# Tuning a nanobody against a rhodanese domain-containing protein

The target is a rhodanese domain-containing protein from *Candidatus* Thiomargarita nelsonii: MSKFCQRVVVLFLFASITACGGVKSDDLPEKQRTVLGLYLTAQEAYKLAKKGGNKIMFDVRTPAEAEKGSPRFAINVPILIREKEDNRVVFNTKFVPTIKEKLKKKGLNEQSVIIMISNEGKRSARAVNTLAKKEYQKVYNVVEGFIGWKKKNLPLSD

The starting nanobody, numbered sequentially, is: QVQLQESGGGLVQAGGSLRLSCAASRSTSNIRETNWYRQPPGMQRELVATIFSNGVTDYADSVKGRFTISRDRARNTVYLQMNSLKPEDTGVYYCNAERLSGPSGRDLDYWGQGTQVTVSS

The predicted pose of the binder on its target:
């Protein structure tokens, strides 16, 4: 991916006058990259979610992971679930409908800023791309994941 | 300890078809998804197609409608059927398998060696 494309996307998202801010796709492992090219560090995600308003954060880890600790402000909507019958971990086919329901309940929509966080930025990249296929355009991947959230001692949910 | 081996690459004319295979060295029951990536000449590797353990599939927009990912559990093999090939599809194709390691949620993955696909105009 060219440097020009990455920088232009980052600048549009933050409405920043600086040309050299933010995380770039070329600097990420391929599993953390998204088709939208929108990224946040854990610190940036915390600050953005704390502002509230037309923003929402989803923790896309499993419910079992979220029970052991989750980012403050995040709503758990798992991208992968464990099937009861054979105990396999599978794609959550209710993911998009559940996201839509949570947005509606908060008075938000597809044009709202959506922040996706997982453990290492990989499952959340999948979540971003899933929404992008449904014409969502302002969906960010927290590239450091919950590992980075904890490393920075950012607040957890009670 | 899962080893992945790709096969089925080669030279093909534009408009043609190829089927790639990704054979696993043992049962992949703990694998939550298998992916095909490709690395075009001079570019970074990109995700092409995914099949999840429950059979759900997903594709990059650039290949949707032309490529089909499928699985044969008895042979521990995942396939990528590539139709209506274009010169832009040229690259090294890699198989990748992911599993979620226990309750901790740490992702583990395995990569094949890659197979060359060259689409001539």
């Amino acid at each position: 991916m060219s440097k020009f494309c990455q920088r232009v996307v980052v600048l549009f998202l933050f409405a920043s006058i600086t040309a050299c801010g933010g995380v770039k796709s070329d600097d990420l492992p391929e599993k953390q990259r998204t088709v939208l090219g929108l990224y946040l560090t854990a610190q940036e995600a915390y600050k953005l979610a704390k502002k509230g308003g037309n923003k929402i954060m989803f923790d896309v880890r499993t419910p079992a992971e979220a029970e052991k600790g989750s980012p403050r402000f995040a709503i758990n909507v798992p991208i992968l679930i464990r099937e009861k019958e054979d105990n396999r971990v599978v794609f959550n086919t209710k993911f998009v409908p559940t996201i839509k329901e949570k947005l509606k309940k908060k008075g938000l929509n597809e044009q709202s800023v959506i922040i996706m966080i997982s453990n290492e930025g990989k499952r959340s990249a999948r979540a971003v791309n899933t929404l992008a296929k449904k014409e969502y355009q302002k969906v960010y991947n927290v590239v450091e994941g919950f590992i980075g959230w904890k490393k920075k001692n950012l607040p957890l949910s009670d | 300890q899962v080893q992945l081996q790709e096969s089925g690459g080669g030279l093909v004319q534009a408009g043609g078809s190829l089927r790639l295979s990704c054979a696993a060295s043992r049962s992949t029951s703990n694998i939550r998804e298998t992916n095909w990536y490709r690395q075009p000449p001079g570019m970074q590797r990109e995700l092409v197609a995914t099949i999840f353990s429950n059979g759900v599939t997903d594709y990059a927009d650039s290949v949707k409608g032309r490529f089909t990912i499928s699985r044969d559990r008895a042979r521990n093999t995942v396939y990528l059927q590539m139709n209506s090939l274009k010169p832009e599809d040229t690259g090294v194709y890699y198989c990748n398998a992911e599993r979620l390691s226990g309750p901790s949620g740490r992702d583990l993955d395995y990569w094949g060696q890659g197979t060359q696909v060259t689409v001539s105009s």

All structures and binding changes here come from a computational model, and none is measured.

## 1. N96Q and G105Y

In the binder's CDR3, N96 hydrogen-bonds to target K31, and the G105 backbone to target R123. What happens to affinity with N96Q and G105Y?

Predicted affinity falls sharply, and the model finds no convincing way to dock the variant. Tyrosine may crowd the loop, or glutamine may overshoot K31.

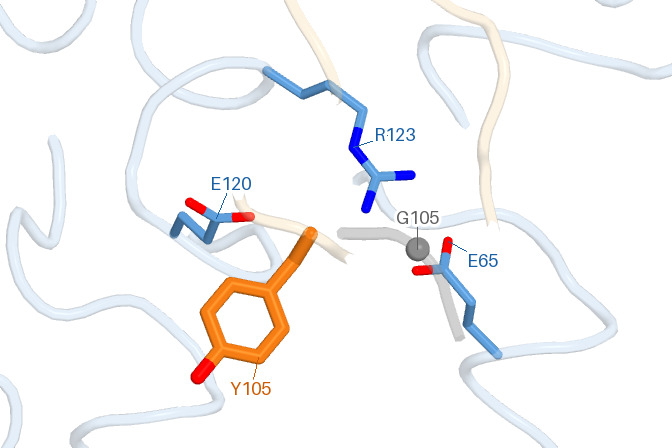
G105Y is overlaid on the earlier pose near E65, E120 and R123, with the old residue gray, the new one orange and target residues blue. Throughout, dashed lines are the polar contacts of just the one model drawn; only those that persist from model to model count as bonds in the text.

## 2. L100N and D107N

Also in CDR3, L100 grazes target T62 and R123, while D107 rests against target K122 and hydrogen-bonds to E120 through its backbone. Keep or toss L100N with D107N?

Toss: predicted binding is much worse, with no reliable pose. Neutralizing D107 might ease repulsion from E120, but it also removes a negative charge beside K122. Either substitution could be responsible.

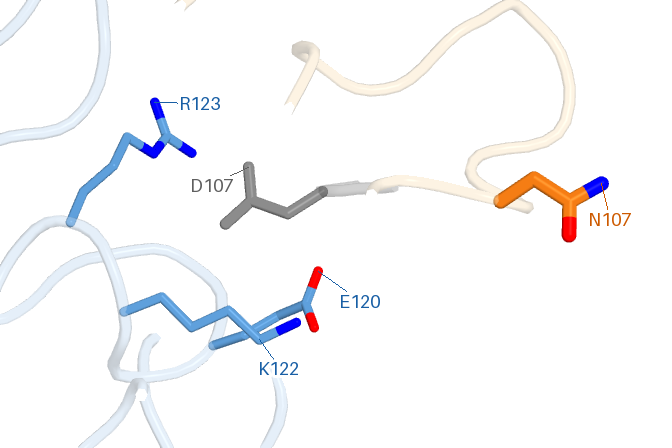
D107N is overlaid on the earlier pose beside target E120, K122 and R123.

## 3. D107T

Would D107T alone, replacing that aspartate beside target E120 and K122, impair recognition?

Yes, severely, the model predicts, and docking is again uncertain. Both neutral replacements lack the carboxylate, suggesting that attraction to the target's basic residues outweighs repulsion from E120.

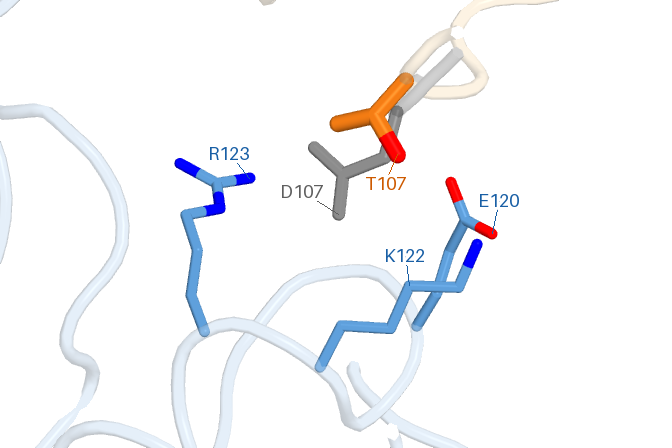
D107T is placed on the earlier pose near target E120, K122 and R123.

## 4. S53N and G105A

S53 in CDR2 hydrogen-bonds to target R88 and V89, and G105 to target R123. Do S53N and G105A make a better or a worse binder?

A far worse one is predicted, with no dependable pose. The loop may need glycine's flexibility at 105, though neither substitution there comes alone.

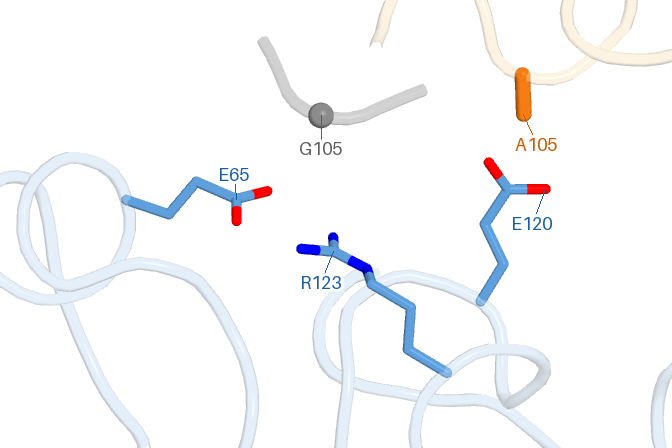
G105A is overlaid on the earlier pose near target E65, E120 and R123.

## 5. R32Y

R32 in CDR1 lies against target L80 and V89. What does R32Y do to binding?

Improvement, and the predicted gain is large. Y32 touches the same two residues, but an aromatic ring probably suits this hydrophobic patch better than a charged group. Elsewhere, binder N30 gains a hydrogen bond to target R82 and E98 a salt bridge to K122, while N35 loses its bond to R126. This becomes the running best.

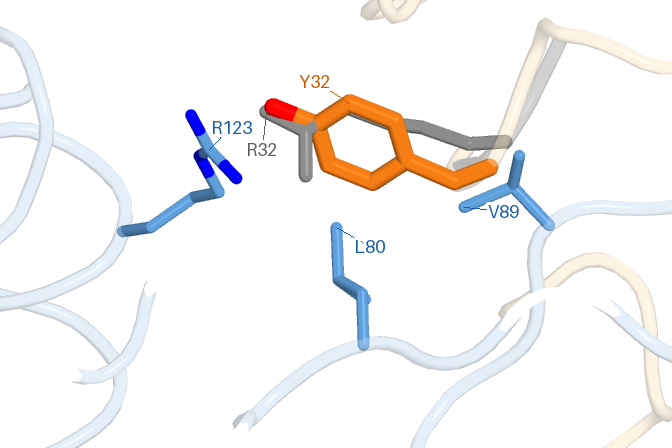
R32Y is shown with target L80, V89 and R123.

## 6. S29N and G102S

S29 in CDR1 shares a backbone hydrogen bond with target V89, while G102 in CDR3 has no steady contact. How does affinity respond to S29N and G102S?

Predicted affinity falls. N29 only brushes target R88, and S102 only brushes R82. The V89 bond disappears, as do the bonds from binder N30 to R82 and E98 to K122. Those losses may outweigh a few gains elsewhere, so the running best stands.

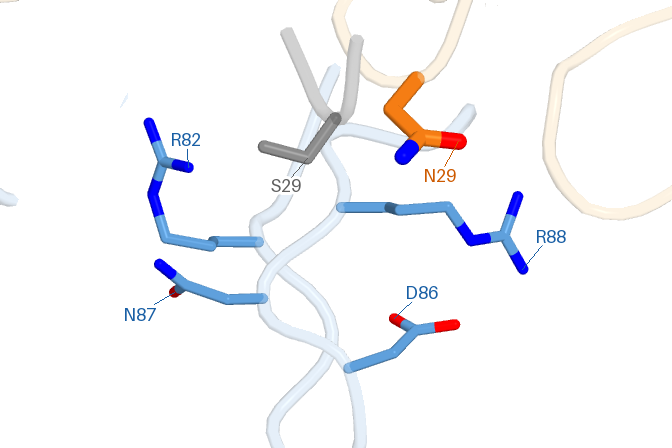
S29N is shown near target R82, D86, N87 and R88.

## 7. S29N, G55D and E98A

S29 bonds to the target's V89 backbone, G55 in CDR2 has no steady partner, and E98 in CDR3 forms salt bridges with target K31 and K122. Are S29N, G55D and E98A worth keeping?

Yes, predicted binding improves, and all three join the running best. N29 again skims R88, D55 makes no lasting contact, and A98 hardly reaches K31. Binder E33 now pairs with K31, and the D107 backbone bonds to K122, perhaps compensating for the lost bridges. S29N appears in both a loss and a gain, so its own effect is unclear.

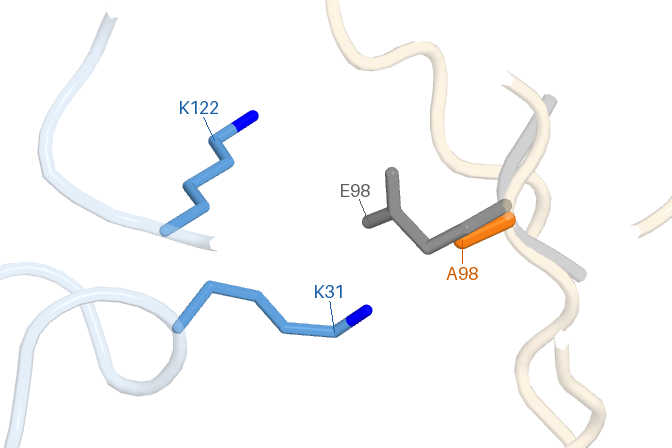
E98A is shown beside target K31 and K122.

## 8. T28N and S53M

T28 in CDR1 has no steady contact, while S53 hydrogen-bonds to target R88 and V89. Would T28N with S53M impair recognition?

No, recognition is predicted to improve. M53 gives up the V89 bond, keeps its backbone bond to R88, and lies against R88 and V90. N28 has no steady partner, but neighboring N29 now engages target D86, N87 and R88. Added nonpolar contact is a plausible reason, although the two substitutions are not separated. Both carry forward.

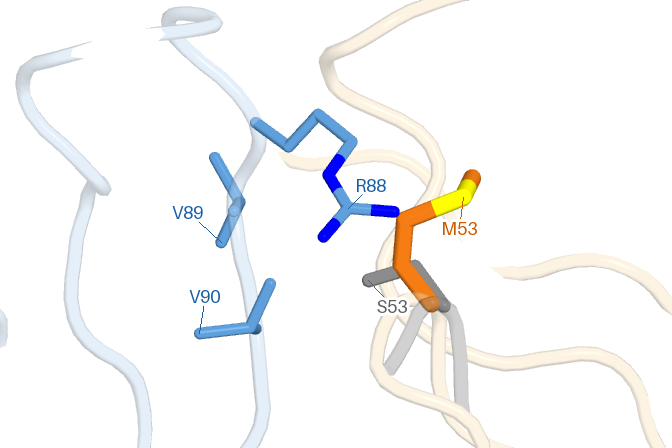
S53M is shown with target R88, V89 and V90.

## 9. L100W

L100 only lightly touches target T62, V89 and R123. Is the binder better or worse with L100W?

Worse, by prediction. W100 settles against T62 and E65, but binder S104, G105 and D107 lose backbone hydrogen bonds to target N119, R123 and K122, respectively. The large ring probably displaces CDR3, costing more than it adds. Leucine stays.

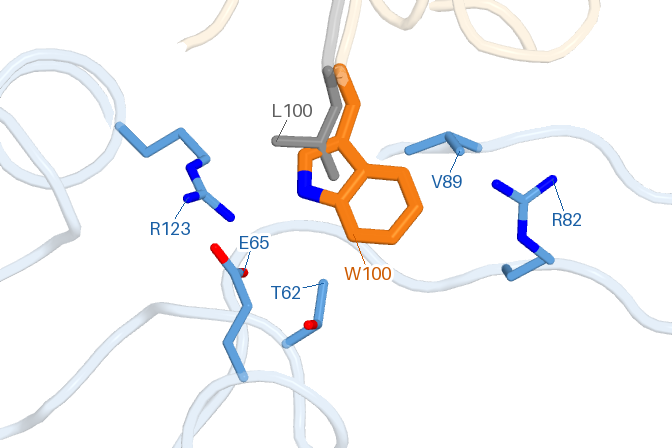
L100W is shown among target T62, E65, R82, V89 and R123.

## 10. Y32F and L100A

Y32 covers target L80 and V89, and L100 sits at the edge of T62, V89 and R123. What verdict describes binding after Y32F and L100A?

Decline, and a steep one in the model, which yields no trustworthy pose. The tyrosine hydroxyl may matter, or leucine may support the loop. The earlier contacts do not settle it.

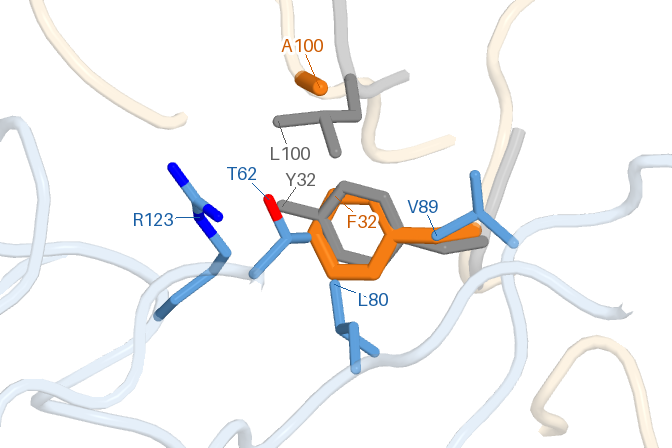
Y32F and L100A are overlaid on the earlier pose near target T62, L80, V89 and R123.

## 11. Y32K, F52M and P103F

Y32 and the CDR2 residue F52 both touch target L80, with F52 also meeting F91 and R126. P103 in CDR3 grazes target K68. Where does affinity go with Y32K, F52M and P103F?

Far down, the model predicts. The binder docks differently, with K32 brushing target Y46 and neither M52 nor F103 holding a contact. Losing both rings around L80 may undo the original fit.

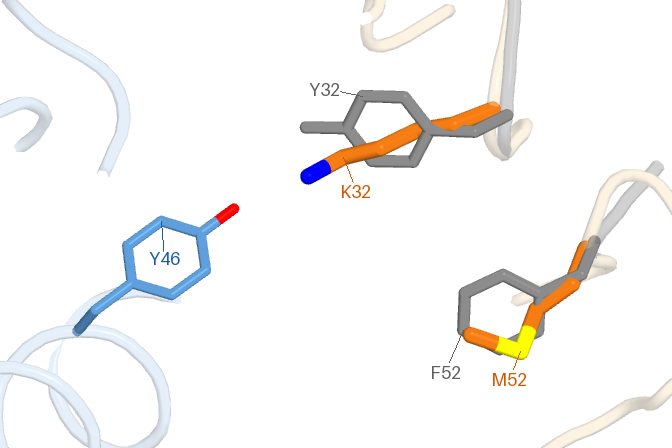
Y32K and F52M are shown with target Y46, the old binder overlaid on the new pose.

## 12. Y32D, L100V and S104G

Y32 rests on target L80 and V89, L100 makes only glancing contacts, and the S104 backbone in CDR3 bonds to target N119. Keep or toss Y32D, L100V and S104G?

Toss, since predicted binding worsens greatly. In a different pose, D32 pairs with target R72, V100 contacts R72 and F73, and G104 bonds to K50. Aspartate probably suits the original hydrophobic patch poorly, though it is only one of three changes.

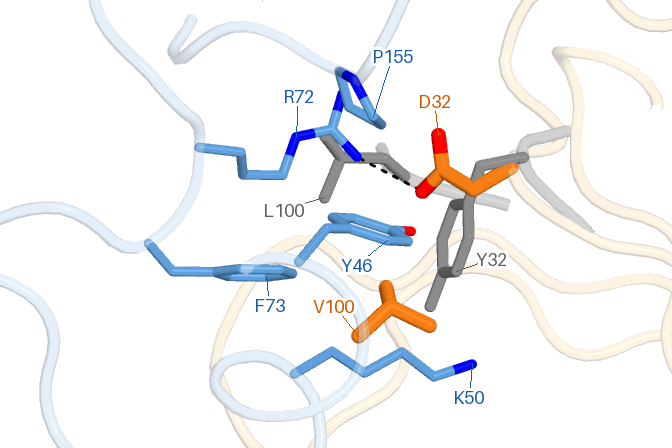
L100V and Y32D are shown near target Y46, K50, R72, F73 and P155, the old binder overlaid on the new pose.

## 13. F52I and G105A

F52 lies against target L80, F91 and R126, and the G105 backbone bonds to N119 and R123. Is it true that F52I with G105A would impair recognition?

True: the predicted loss is large, and no credible pose emerges. Isoleucine lacks the flat ring, while alanine may restrict the loop. Either could explain it.

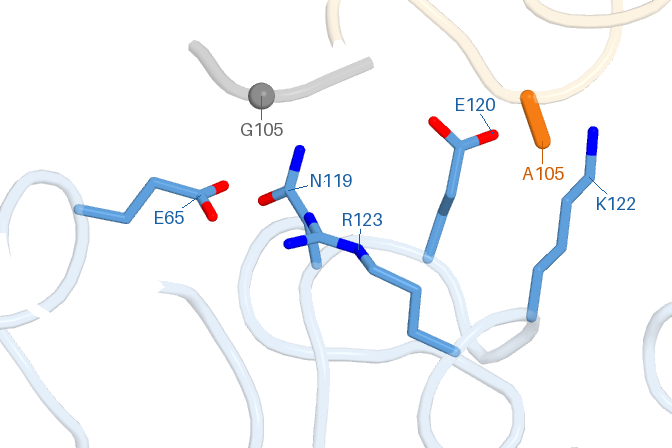
G105A is overlaid on the earlier pose among target E65, N119, E120, K122 and R123.

## 14. F52M and L100D

F52 spans target L80, F91 and R126, while L100 skims T62, V89 and R123. Do F52M and L100D help or hurt the binder?

They hurt it badly in the prediction, leaving its placement uncertain. Every variant lacking F52 fares poorly, which suggests a need for the ring, although each carries other substitutions.

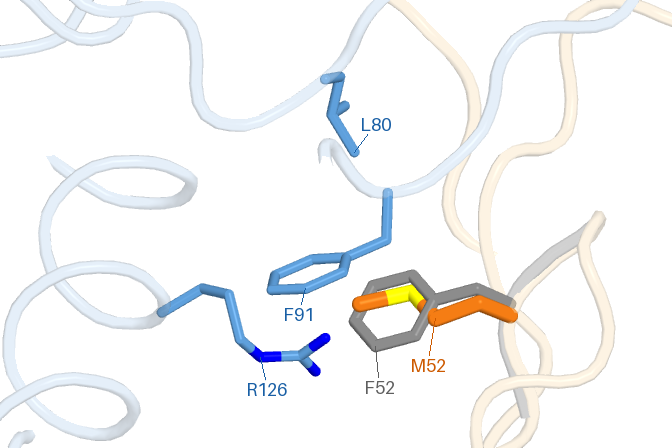
F52M is shown with target L80, F91 and R126.

## 15. T50Q and N54Y

In CDR2, T50 hydrogen-bonds to target R126, while N54 touches V90 and bonds to the F91 backbone. How does binding change with T50Q and N54Y?

Decline, by a wide predicted margin. Q50 scarcely reaches R126. Y54 still touches V90 but bonds to D86 instead of F91, and binder F52 also loses contact with F91. The shorter originals probably fit this surface more closely.

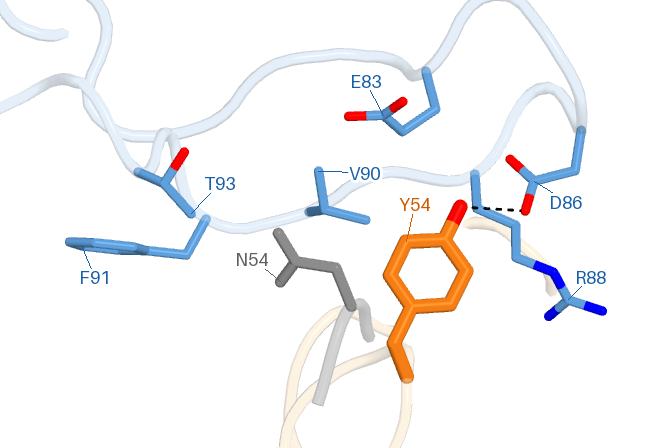
N54Y is shown among target E83, D86, R88, V90, F91 and T93.

## What this target wants

The best design comes from step 8 and carries T28N, S29N, R32Y, S53M, G55D and E98A. It is predicted to bind far better than the start, with a confidently modelled interface.

Its sequence is: QVQLQESGGGLVQAGGSLRLSCAASRSNNNIYETNWYRQPPGMQRELVATIFMNDVTDYADSVKGRFTISRDRARNTVYLQMNSLKPEDTGVYYCNAARLSGPSGRDLDYWGQGTQVTVSS

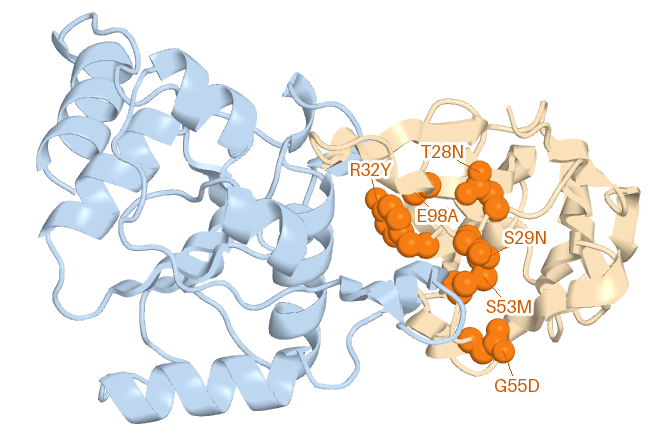
The final complex shows the target in pale blue and the binder in pale orange, with changed side chains as orange spheres.

The predictions favor aromatic rings over the target's L80, V89 and F91 patch, with tyrosine at binder position 32 (the clearest single gain) and phenylalanine at 52. Alongside them, the best design has methionine at 53 against target R88 and V90, and short polar residues at 50 and 54 for bonds to R126 and the F91 backbone.

Acidic binder residues E33, D58, D107 and D109 meet the target's basic K31, K122, R123, R126 and K133. The evidence is strongest for D107, while E98 can go, at least with its accompanying substitutions. In CDR3, the predictions favor keeping L100 and G105 and preserving the backbone bonds to target N119, K122 and R123.

They argue against tryptophan at 100 and threonine at 107. Less certainly, because these changes come in combinations, they also argue against charge at 32, losing the ring at 52, any side chain at 105, and enlarging 50 and 54.